Designing an antibody Fv against the ribonuclease P protein component

The target is the ribonuclease P protein component from a Rhodospirillaceae bacterium: MPQTALISVLKKRSEFTAVSAVRKRFVTPGFIMQIAPRDPSLTPPIAYGLTTSKKMVSNLAVDRNRARRRLRALVQEYLPALGAPHTNYVFLARKEILSLPHATLRQDLEKAIQRLKL

The starting Fv is: VH: EVQLVESGGGLVQPGGSLRLSCAASGFTFSDKEMNWVRQAPGKGLEWVGFIRSKDLGYTTEYSTSVKGRFTISRDNSKNTLYLQMNSLRAEDTAVYYCARFPQYDDDDFWGQGTLVTVSS VL: DIQMTQSPSSLSASVGDRVTITCRASSSIQAIHWYQQKPGKAPKLLIYDVLFLDSGVPSRFSGSGSGTDYTLTISSLQPEDFATYYCQQDFNIPDTFGQGTKLEIK

Co-folded model of the target and the binder:
């Protein structure tokens, strides 16, 4: 039975560290996408996490919150259909996400998923 | 303030052994991957290896040039990184740096280096 | 292992010049870092992941590239920029550095 894309949210620091340690990442102007294998026994088969930081985005919390909202909207809209099964994704916001058009962010996400493989 | 201070360098004969230490302060040491990088006199940088953080079980990786001869370890209770160098060769002569490489929420930091000379 | 080849190996330039240093990976990668090293000092990060200036790095430094070809540009050379520059990949283990580019005053 095909699963329509349900995705889970990574929450633990150790889950983010484990994704980073795989060292598979794609850099775009607005975000960085990291990938790692997800335990095939886990349901749903795709999970994501989001990171915003003062260094990458802004010292201002309002800017970090906006960047997070824009990144979450992008990921929640497209990752369920585009994401590879049995994959954990972490997205790190860059400050440019605050000003880049959604269409550009979508194109960058599509490129990242197409080009970056485990 | 982040500090990394290497020690233990010196003169050693080919085939000999030496242990380097790197004292760390100013950050949560066990949370960070730690690296050794070397630079032969007048030459470029060469990555030696690293030891992973607590979350990743302190596992290690090495360059092919040192694998099997060098061992990286850490003592998190003393905030100290180690490099055990065995079966030393003349081409291992270098300044050895310990380093915390940049992550998206951290700046990079390098120690001052310690000189190892392998000579008859 | 991924080999990183920098060009040129050395370069003479004058204050105010625009300088370009390149780094080529032996197979496709997604990101590199750039470091500056002055004599007797440890290396210092300039740019991480192709595009991102490290804290306190002047805006005359910029990075670009993708795949196998990456570039560091200094738009108007200053006296403090005479140093050796290294690229680094940490995409595949083992991590590797380029051989370095020495930038000298003309």
């Amino acid at each position: 039975m095909p699963q329509t894309a349900l995705i889970s949210v990574l929450k633990k620091r150790s889950e983010f560290t484990a994704v980073s340690a795989v060292r598979k990442r794609f850099v775009t102007p607005g975000f960085i996408m990291q990938i790692a294998p997800r335990d095939p026994s886990l349901t749903p088969p795709i999970a994501y996490g989001l990171t915003t930081s003062k260094k990458m985005v802004s010292n201002l919390a309002v800017d970090r919150n906006r960047a997070r909202r824009r990144l979450r909207a992008l990921v929640q809209e497209y990752l369920p259909a585009l994401g590879a099964p049995h994959t954990n994704y972490v997205f790190l916001a860059r400050k440019e996400i605050l000003s880049l058009p959604h269409a550009t962010l979508r194109q960058d996400l599509e490129k990242a998923i197409q080009r970056l493989k485990l | 303030e982040v500090q990394l201070v290497e020690s233990g360098g010196g003169l050693v004969q080919p085939g000999g052994s030496l242990r380097l230490s790197c004292a760390a302060s100013g950050f949560t040491f066990s949370d960070k991957e730690m690296n050794w990088v070397r630079q032969a006199p007048g030459k470029g940088l060469e990555w030696v290896g690293f030891i992973r953080s607590k979350d990743l079980g302190y596992t290690t990786e090495y360059s092919t040039s040192v694998k099997g001869r060098f061992t990286i370890s850490r003592d998190n209770s003393k905030n100290t990184l180690y490099l055990q160098m065995n079966s030393l060769r003349a081409e291992d002569t270098a300044v050895y740096y310990c380093a915390r490489f940049p992550q998206y929420d951290d700046d990079d930091f390098w120690g001052q280096g310690t000189l190892v000379t392998v000579s008859s | 292992d991924i080999q990183m080849t920098q060009s040129p190996s050395s370069l003479s330039a004058s204050v105010g010049d625009r300088v370009t240093i390149t780094c080529r990976a032996s197979s496709s990668i997604q990101a590199i870092h750039w470091y500056q090293q002055k004599p007797g000092k440890a290396p210092k990060l300039l740019i991480y992941d192709v595009l991102f200036l490290d804290s306190g790095v002047p805006s005359r430094f910029s990075g670009s590239g993708s795949g196998t070809d990456y570039t560091l540009t200094i738009s108007s050379l200053q006296p403090e920029d005479f140093a050796t520059y290294y690229c680094q990949q940490d995409f595949n283990i083992p991590d590797t550095f380029g051989q370095g580019t020495k930038l000298e005053i003309k």

The site is rich in positive charge. It includes Arg13, Thr17, Ala21, Lys55, Met56 and Arg115 in helices, Lys24 to Val27, Ile32 and Leu92 in strands, and Arg23, Arg94 and Leu116 in loops. Binder residues carry the label VH or VL, and unlabelled residues belong to the target. Numbering is sequential along each chain.

All structures and outcomes here are computed predictions about the interface, not measurements. Each round makes substitutions in the incumbent, the best design so far, and is judged against it.

Q: In round 1, how does VH Glu33His with VH Leu56Thr compare with the starting design?

A: It probably underperforms by a wide margin, so the start remains the incumbent. There, VH Glu33 in CDR-H1 forms a salt bridge with Arg23, and VH Leu56 in CDR-H2 rests against Thr17 and Ala21. The variant cannot be placed reliably on the target, so its contacts are unknown. Losing either the charge or the hydrophobic bulk could be responsible.

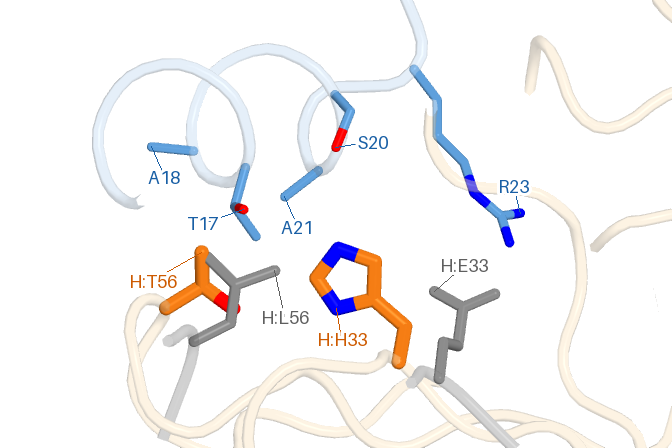
VH Glu33His and VH Leu56Thr, with old side chains in gray, new ones in orange, and target residues including Thr17, Ala21 and Arg23 in blue. In every panel, a dashed line is a polar contact in that particular model; some don't hold up in repeat predictions, and the text doesn't count them.

Q: Give me a call on round 2, VL Asp54Glu: keep, cut, or indifferent?

A: Keep; predicted binding improves, and this becomes the incumbent. Both acids form a salt bridge from CDR-L2 to Lys55. Glutamate's extra methylene may let it reach the lysine more comfortably.

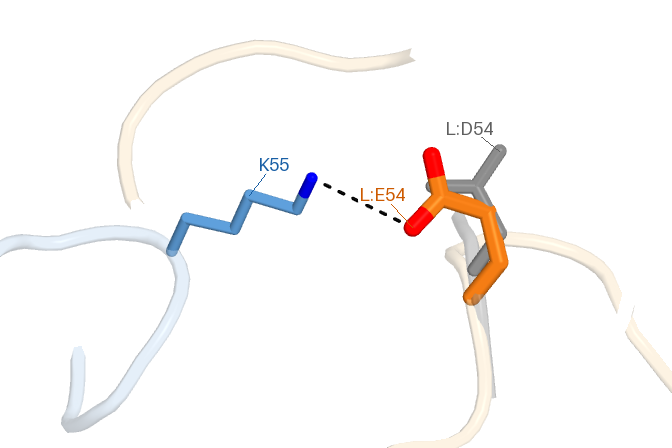
VL Asp54Glu beside target Lys55.

Q: What is the likely effect of VL Asp90Pro in round 3?

A: Likely a loss in binding, so it is dropped. Proline preserves this CDR-L3 position's backbone hydrogen bond to Arg23 but gives up the salt bridge to Arg25, a plausible cause. Packing also shifts elsewhere, with VH Tyr104 leaving Ile32 for Thr51 and Ser53.

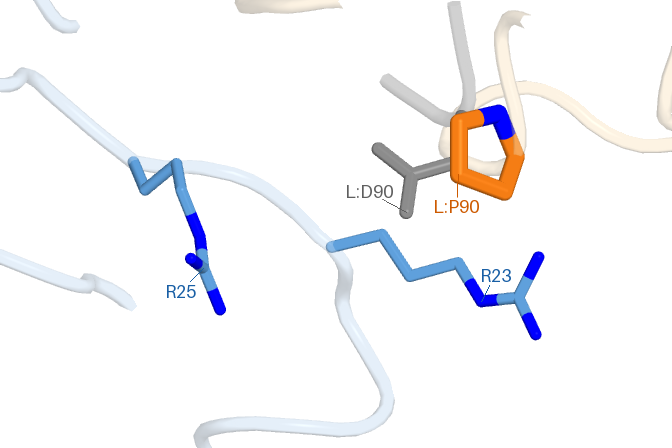
VL Asp90Pro with target Arg23 and Arg25.

Q: Is VL Leu51Phe, in round 4, likely to harm binding?

A: No, it is likely neutral, and the incumbent stays. Either side chain lies against Val27 from CDR-L2, suggesting that leucine already supplies enough hydrophobic surface. New hydrogen bonds from CDR-H3 to Lys55 and Arg25 bring no evident benefit.

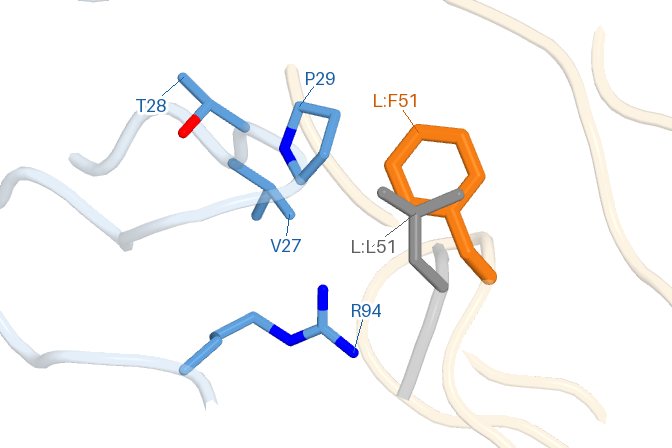
VL Leu51Phe near target Val27, Pro29 and Arg94.

Q: Before I order the round 5 pair, VH Asp107Asn and VL Glu54Asp, does it hurt binding?

A: Yes, predicted binding suffers, and neither is kept. Both positions lose their salt bridges to Lys55 and now only graze it. One substitution neutralizes a CDR-H3 acid, while the other undoes round 2, so the separate cost of the asparagine is unknown.

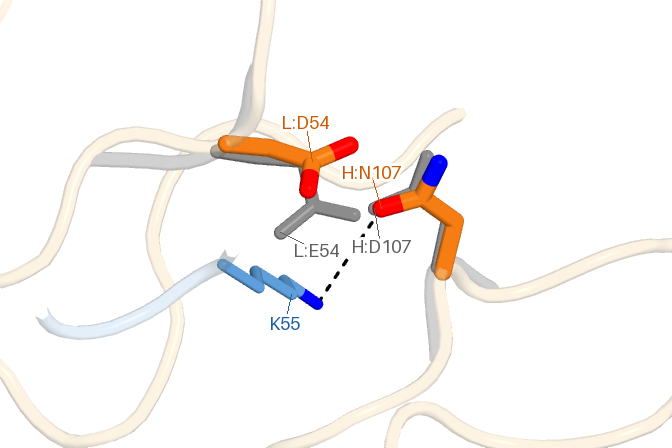
VH Asp107Asn and VL Glu54Asp around target Lys55.

Q: Is round 6, VH Ser53Thr with VL Phe91Gly, likely to gain or lose affinity?

A: Likely neither; affinity probably holds, and the incumbent is unchanged. VH residue 53 only brushes Thr17 in either form. Glycine in CDR-L3 removes the ring that leans on Lys24 and Leu116, which hints that this packing is dispensable.

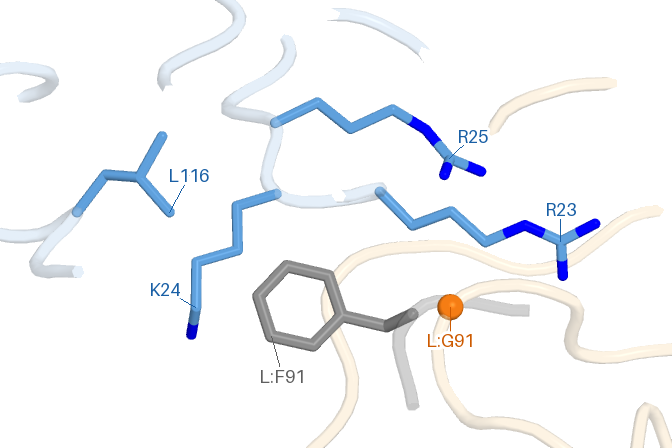
VL Phe91Gly with target Arg23, Lys24, Arg25 and Leu116.

Q: How does round 7, VL Gln30Glu with VL Ile93Leu, compare with the incumbent?

A: It probably outperforms it, and both substitutions carry forward. In CDR-L1, VL Glu30 retains contact with Phe26 and adds a salt bridge to Arg115. VL residue 93 still scarcely reaches Arg23, while neighboring VL Asn92 gains a hydrogen bond to Lys24. The new charge pair is an attractive explanation, but neither substitution is tested alone.

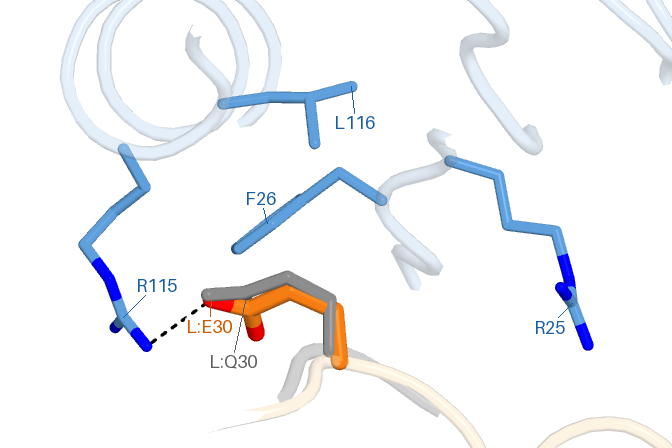
VL Gln30Glu near target Arg25, Phe26, Arg115 and Leu116.

Q: Keep, cut, or indifferent on round 8, VH Leu56Val with VL Phe91Asp?

A: Cut; modelled binding worsens greatly. VH Val56 still meets Thr17 and Ala21 and adds Ala18. VL Asp91 trades packing against Lys24 and Leu116 for a salt bridge to Arg25, while VL Asn92 loses its bond to Lys24 and VL Leu51 leaves Val27. These mixed changes do not readily explain so large a loss.

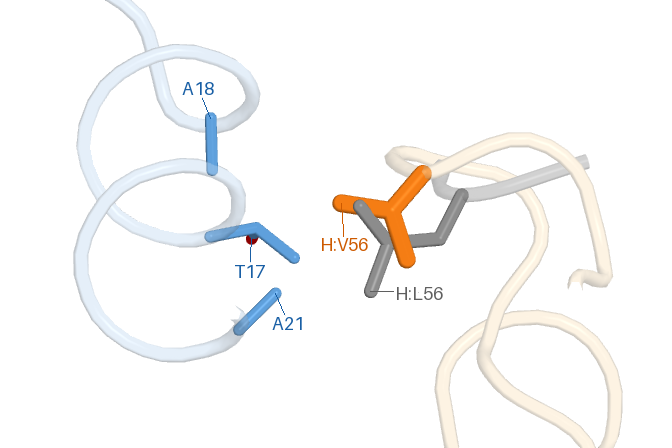
VH Leu56Val beside target Thr17, Ala18 and Ala21.

Q: What is the likely effect of VL Asp90Lys in round 9?

A: Likely a large loss in binding, so aspartate stays. The backbone bond to Arg23 survives, but the Arg25 salt bridge disappears, as it does with proline. Lysine also brings positive charge toward that arginine, which may explain the heavier penalty. Elsewhere, VH Tyr104 comes away from Ile32 and Met56, and VL Glu30 from Phe26.

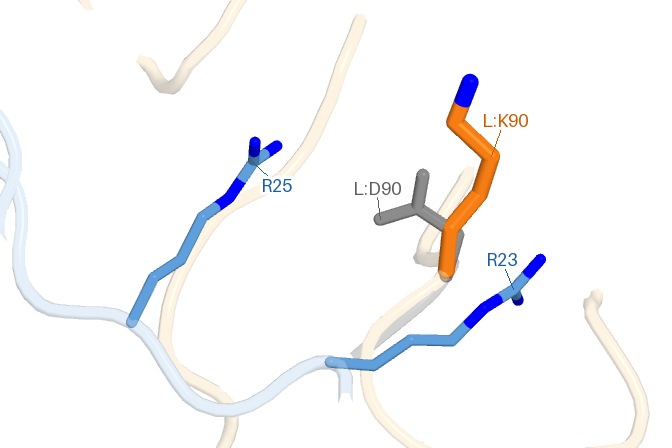
VL Asp90Lys with target Arg23 and Arg25.

Q: Is round 10, VH Ser53Asn with VL Glu54Ile, likely to harm binding?

A: Yes, it is likely harmful, and both are dropped. Neither new residue holds a lasting contact with the target. VH Ser53 has only a glancing contact with Thr17 to lose, whereas VL Glu54 has its salt bridge to Lys55. Losing that bridge is the more plausible cause, though the pair cannot be separated.

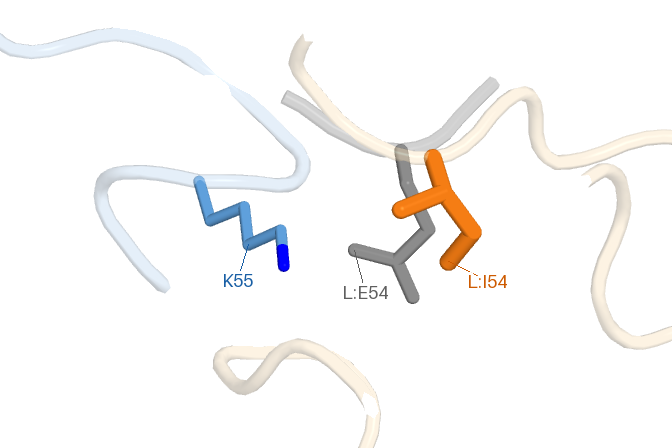
VL Glu54Ile beside target Lys55.

Q: Round 11 combines VH Phe101Pro, VH Pro102Phe, VH Gln103Thr and VL Phe52Val. Before it goes on the order sheet, does it hurt binding?

A: No, it is predicted to help, and all four enter the incumbent. In CDR-H3, VH residue 101 still has no stable target contact, VH Phe102 skims Arg25 as well as Lys55, and VH Thr103 preserves the backbone hydrogen bond to Lys55. In CDR-L2, VL Phe52 packs against Lys55 and Met56, whereas valine only grazes Val27, Met56 and Arg94.

The added contacts lie elsewhere: VL His33 hydrogen-bonds to Arg25, framework VL Tyr48 meets Lys55, and VL Glu30 packs against Arg115, although VL Asp49 leaves Val27. Moving the proline and trimming a ring may let the loops settle differently, but no single substitution can take the credit.

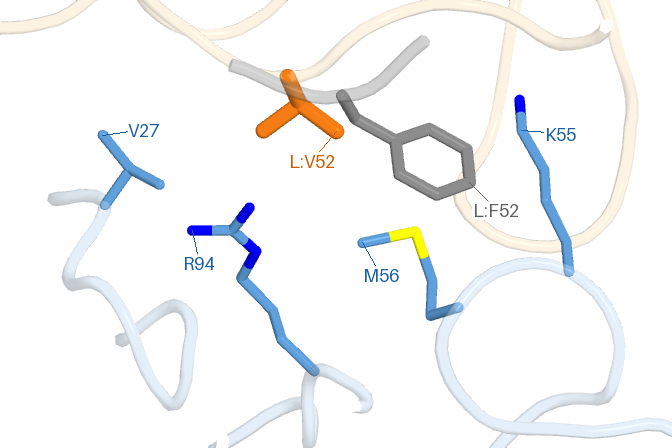
VL Phe52Val among target Val27, Lys55, Met56 and Arg94.

Q: Is VH Asp55Leu, in round 12, likely to gain or lose affinity?

A: Likely neither, so the incumbent stands. Aspartate in CDR-H2 offers a salt bridge to Arg13 and a hydrogen bond to Thr17, while leucine simply packs against both. Nonpolar contact may compensate for the lost polar bonds.

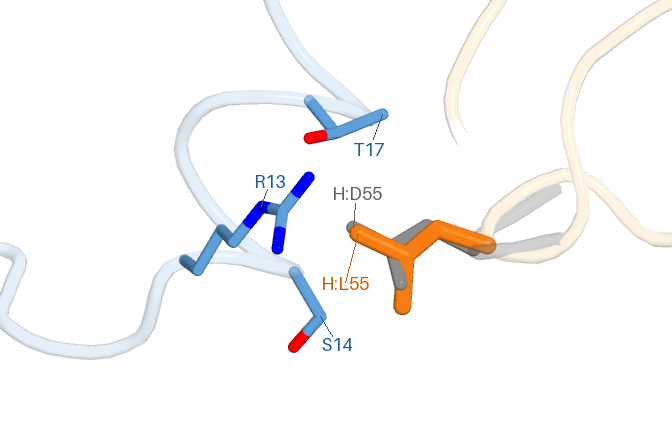
VH Asp55Leu near target Arg13, Ser14 and Thr17.

Q: How does VL Phe91Tyr fare against the incumbent in round 13?

A: It probably matches it and is not adopted. Tyrosine stays against Lys24 but loses the backbone hydrogen bond there and the contact with Leu116. As in round 6, the exact fit of this ring seems to matter little.

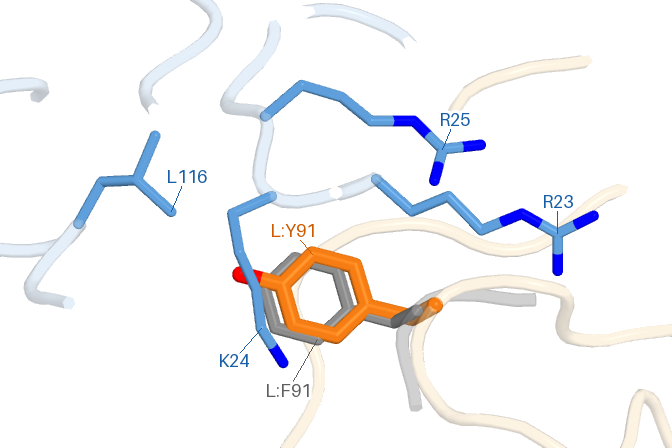
VL Phe91Tyr with target Arg23, Lys24, Arg25 and Leu116.

Q: What is the call on VL Leu93Tyr in round 14: keep, cut, or indifferent?

A: Indifferent; computed binding is flat, and leucine stays. Tyrosine turns a marginal CDR-L3 contact with Arg23 into packing and a hydrogen bond. That arginine already pairs with VH Glu33 and VL Asp95, so another partner may add little.

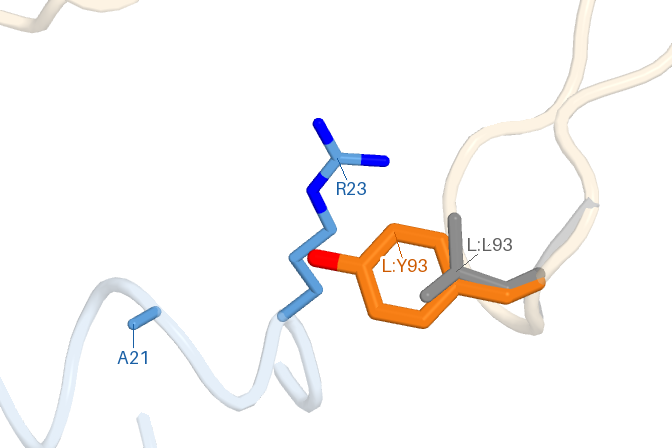
VL Leu93Tyr beside target Ala21 and Arg23.

The best design overall comes from round 11 and is predicted to bind far better than the start, with a confidently modelled interface. It carries VH Phe101Pro, VH Pro102Phe, VH Gln103Thr, VL Gln30Glu, VL Phe52Val, VL Asp54Glu and VL Ile93Leu.

Its sequence is: VH: EVQLVESGGGLVQPGGSLRLSCAASGFTFSDKEMNWVRQAPGKGLEWVGFIRSKDLGYTTEYSTSVKGRFTISRDNSKNTLYLQMNSLRAEDTAVYYCARPFTYDDDDFWGQGTLVTVSS VL: DIQMTQSPSSLSASVGDRVTITCRASSSIEAIHWYQQKPGKAPKLLIYDVLVLESGVPSRFSGSGSGTDYTLTISSLQPEDFATYYCQQDFNLPDTFGQGTKLEIK

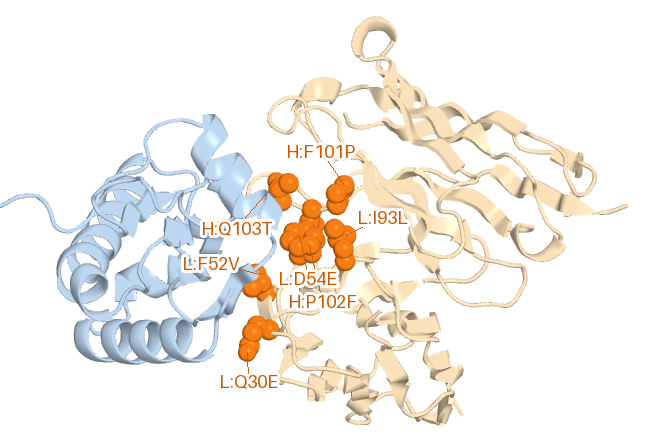
The final complex, with the target in pale blue, the binder in pale orange, and side chains that differ from the start as orange spheres.

For this target, the predictions favor well-placed acids facing its basic residues. The clearest cases are aspartate at VL 90 for Arg25 and glutamate at VL 54 for Lys55. Paired substitutions also support VH Glu33 for Arg23, VH Asp107 for Lys55 and VL Glu30 for Arg115. Hydrophobic contact comes from VH Leu56 on the helix, leucine or phenylalanine at VL 51 on Val27, and the untested VH Tyr104 on Ile32, Met56 and Leu92. The revised CDR-H3 and VL Val52 are favored as a set.

The predictions tolerate leucine at VH 55 and tyrosine at VL 91 or VL 93. They argue against proline or lysine at VL 90 and against stripping acids from around Lys55. Both designs with a smaller residue at VH 56 fare badly, though each has a second substitution. One of them adds an acid at VL 91, so an extra salt bridge does not guarantee better predicted binding.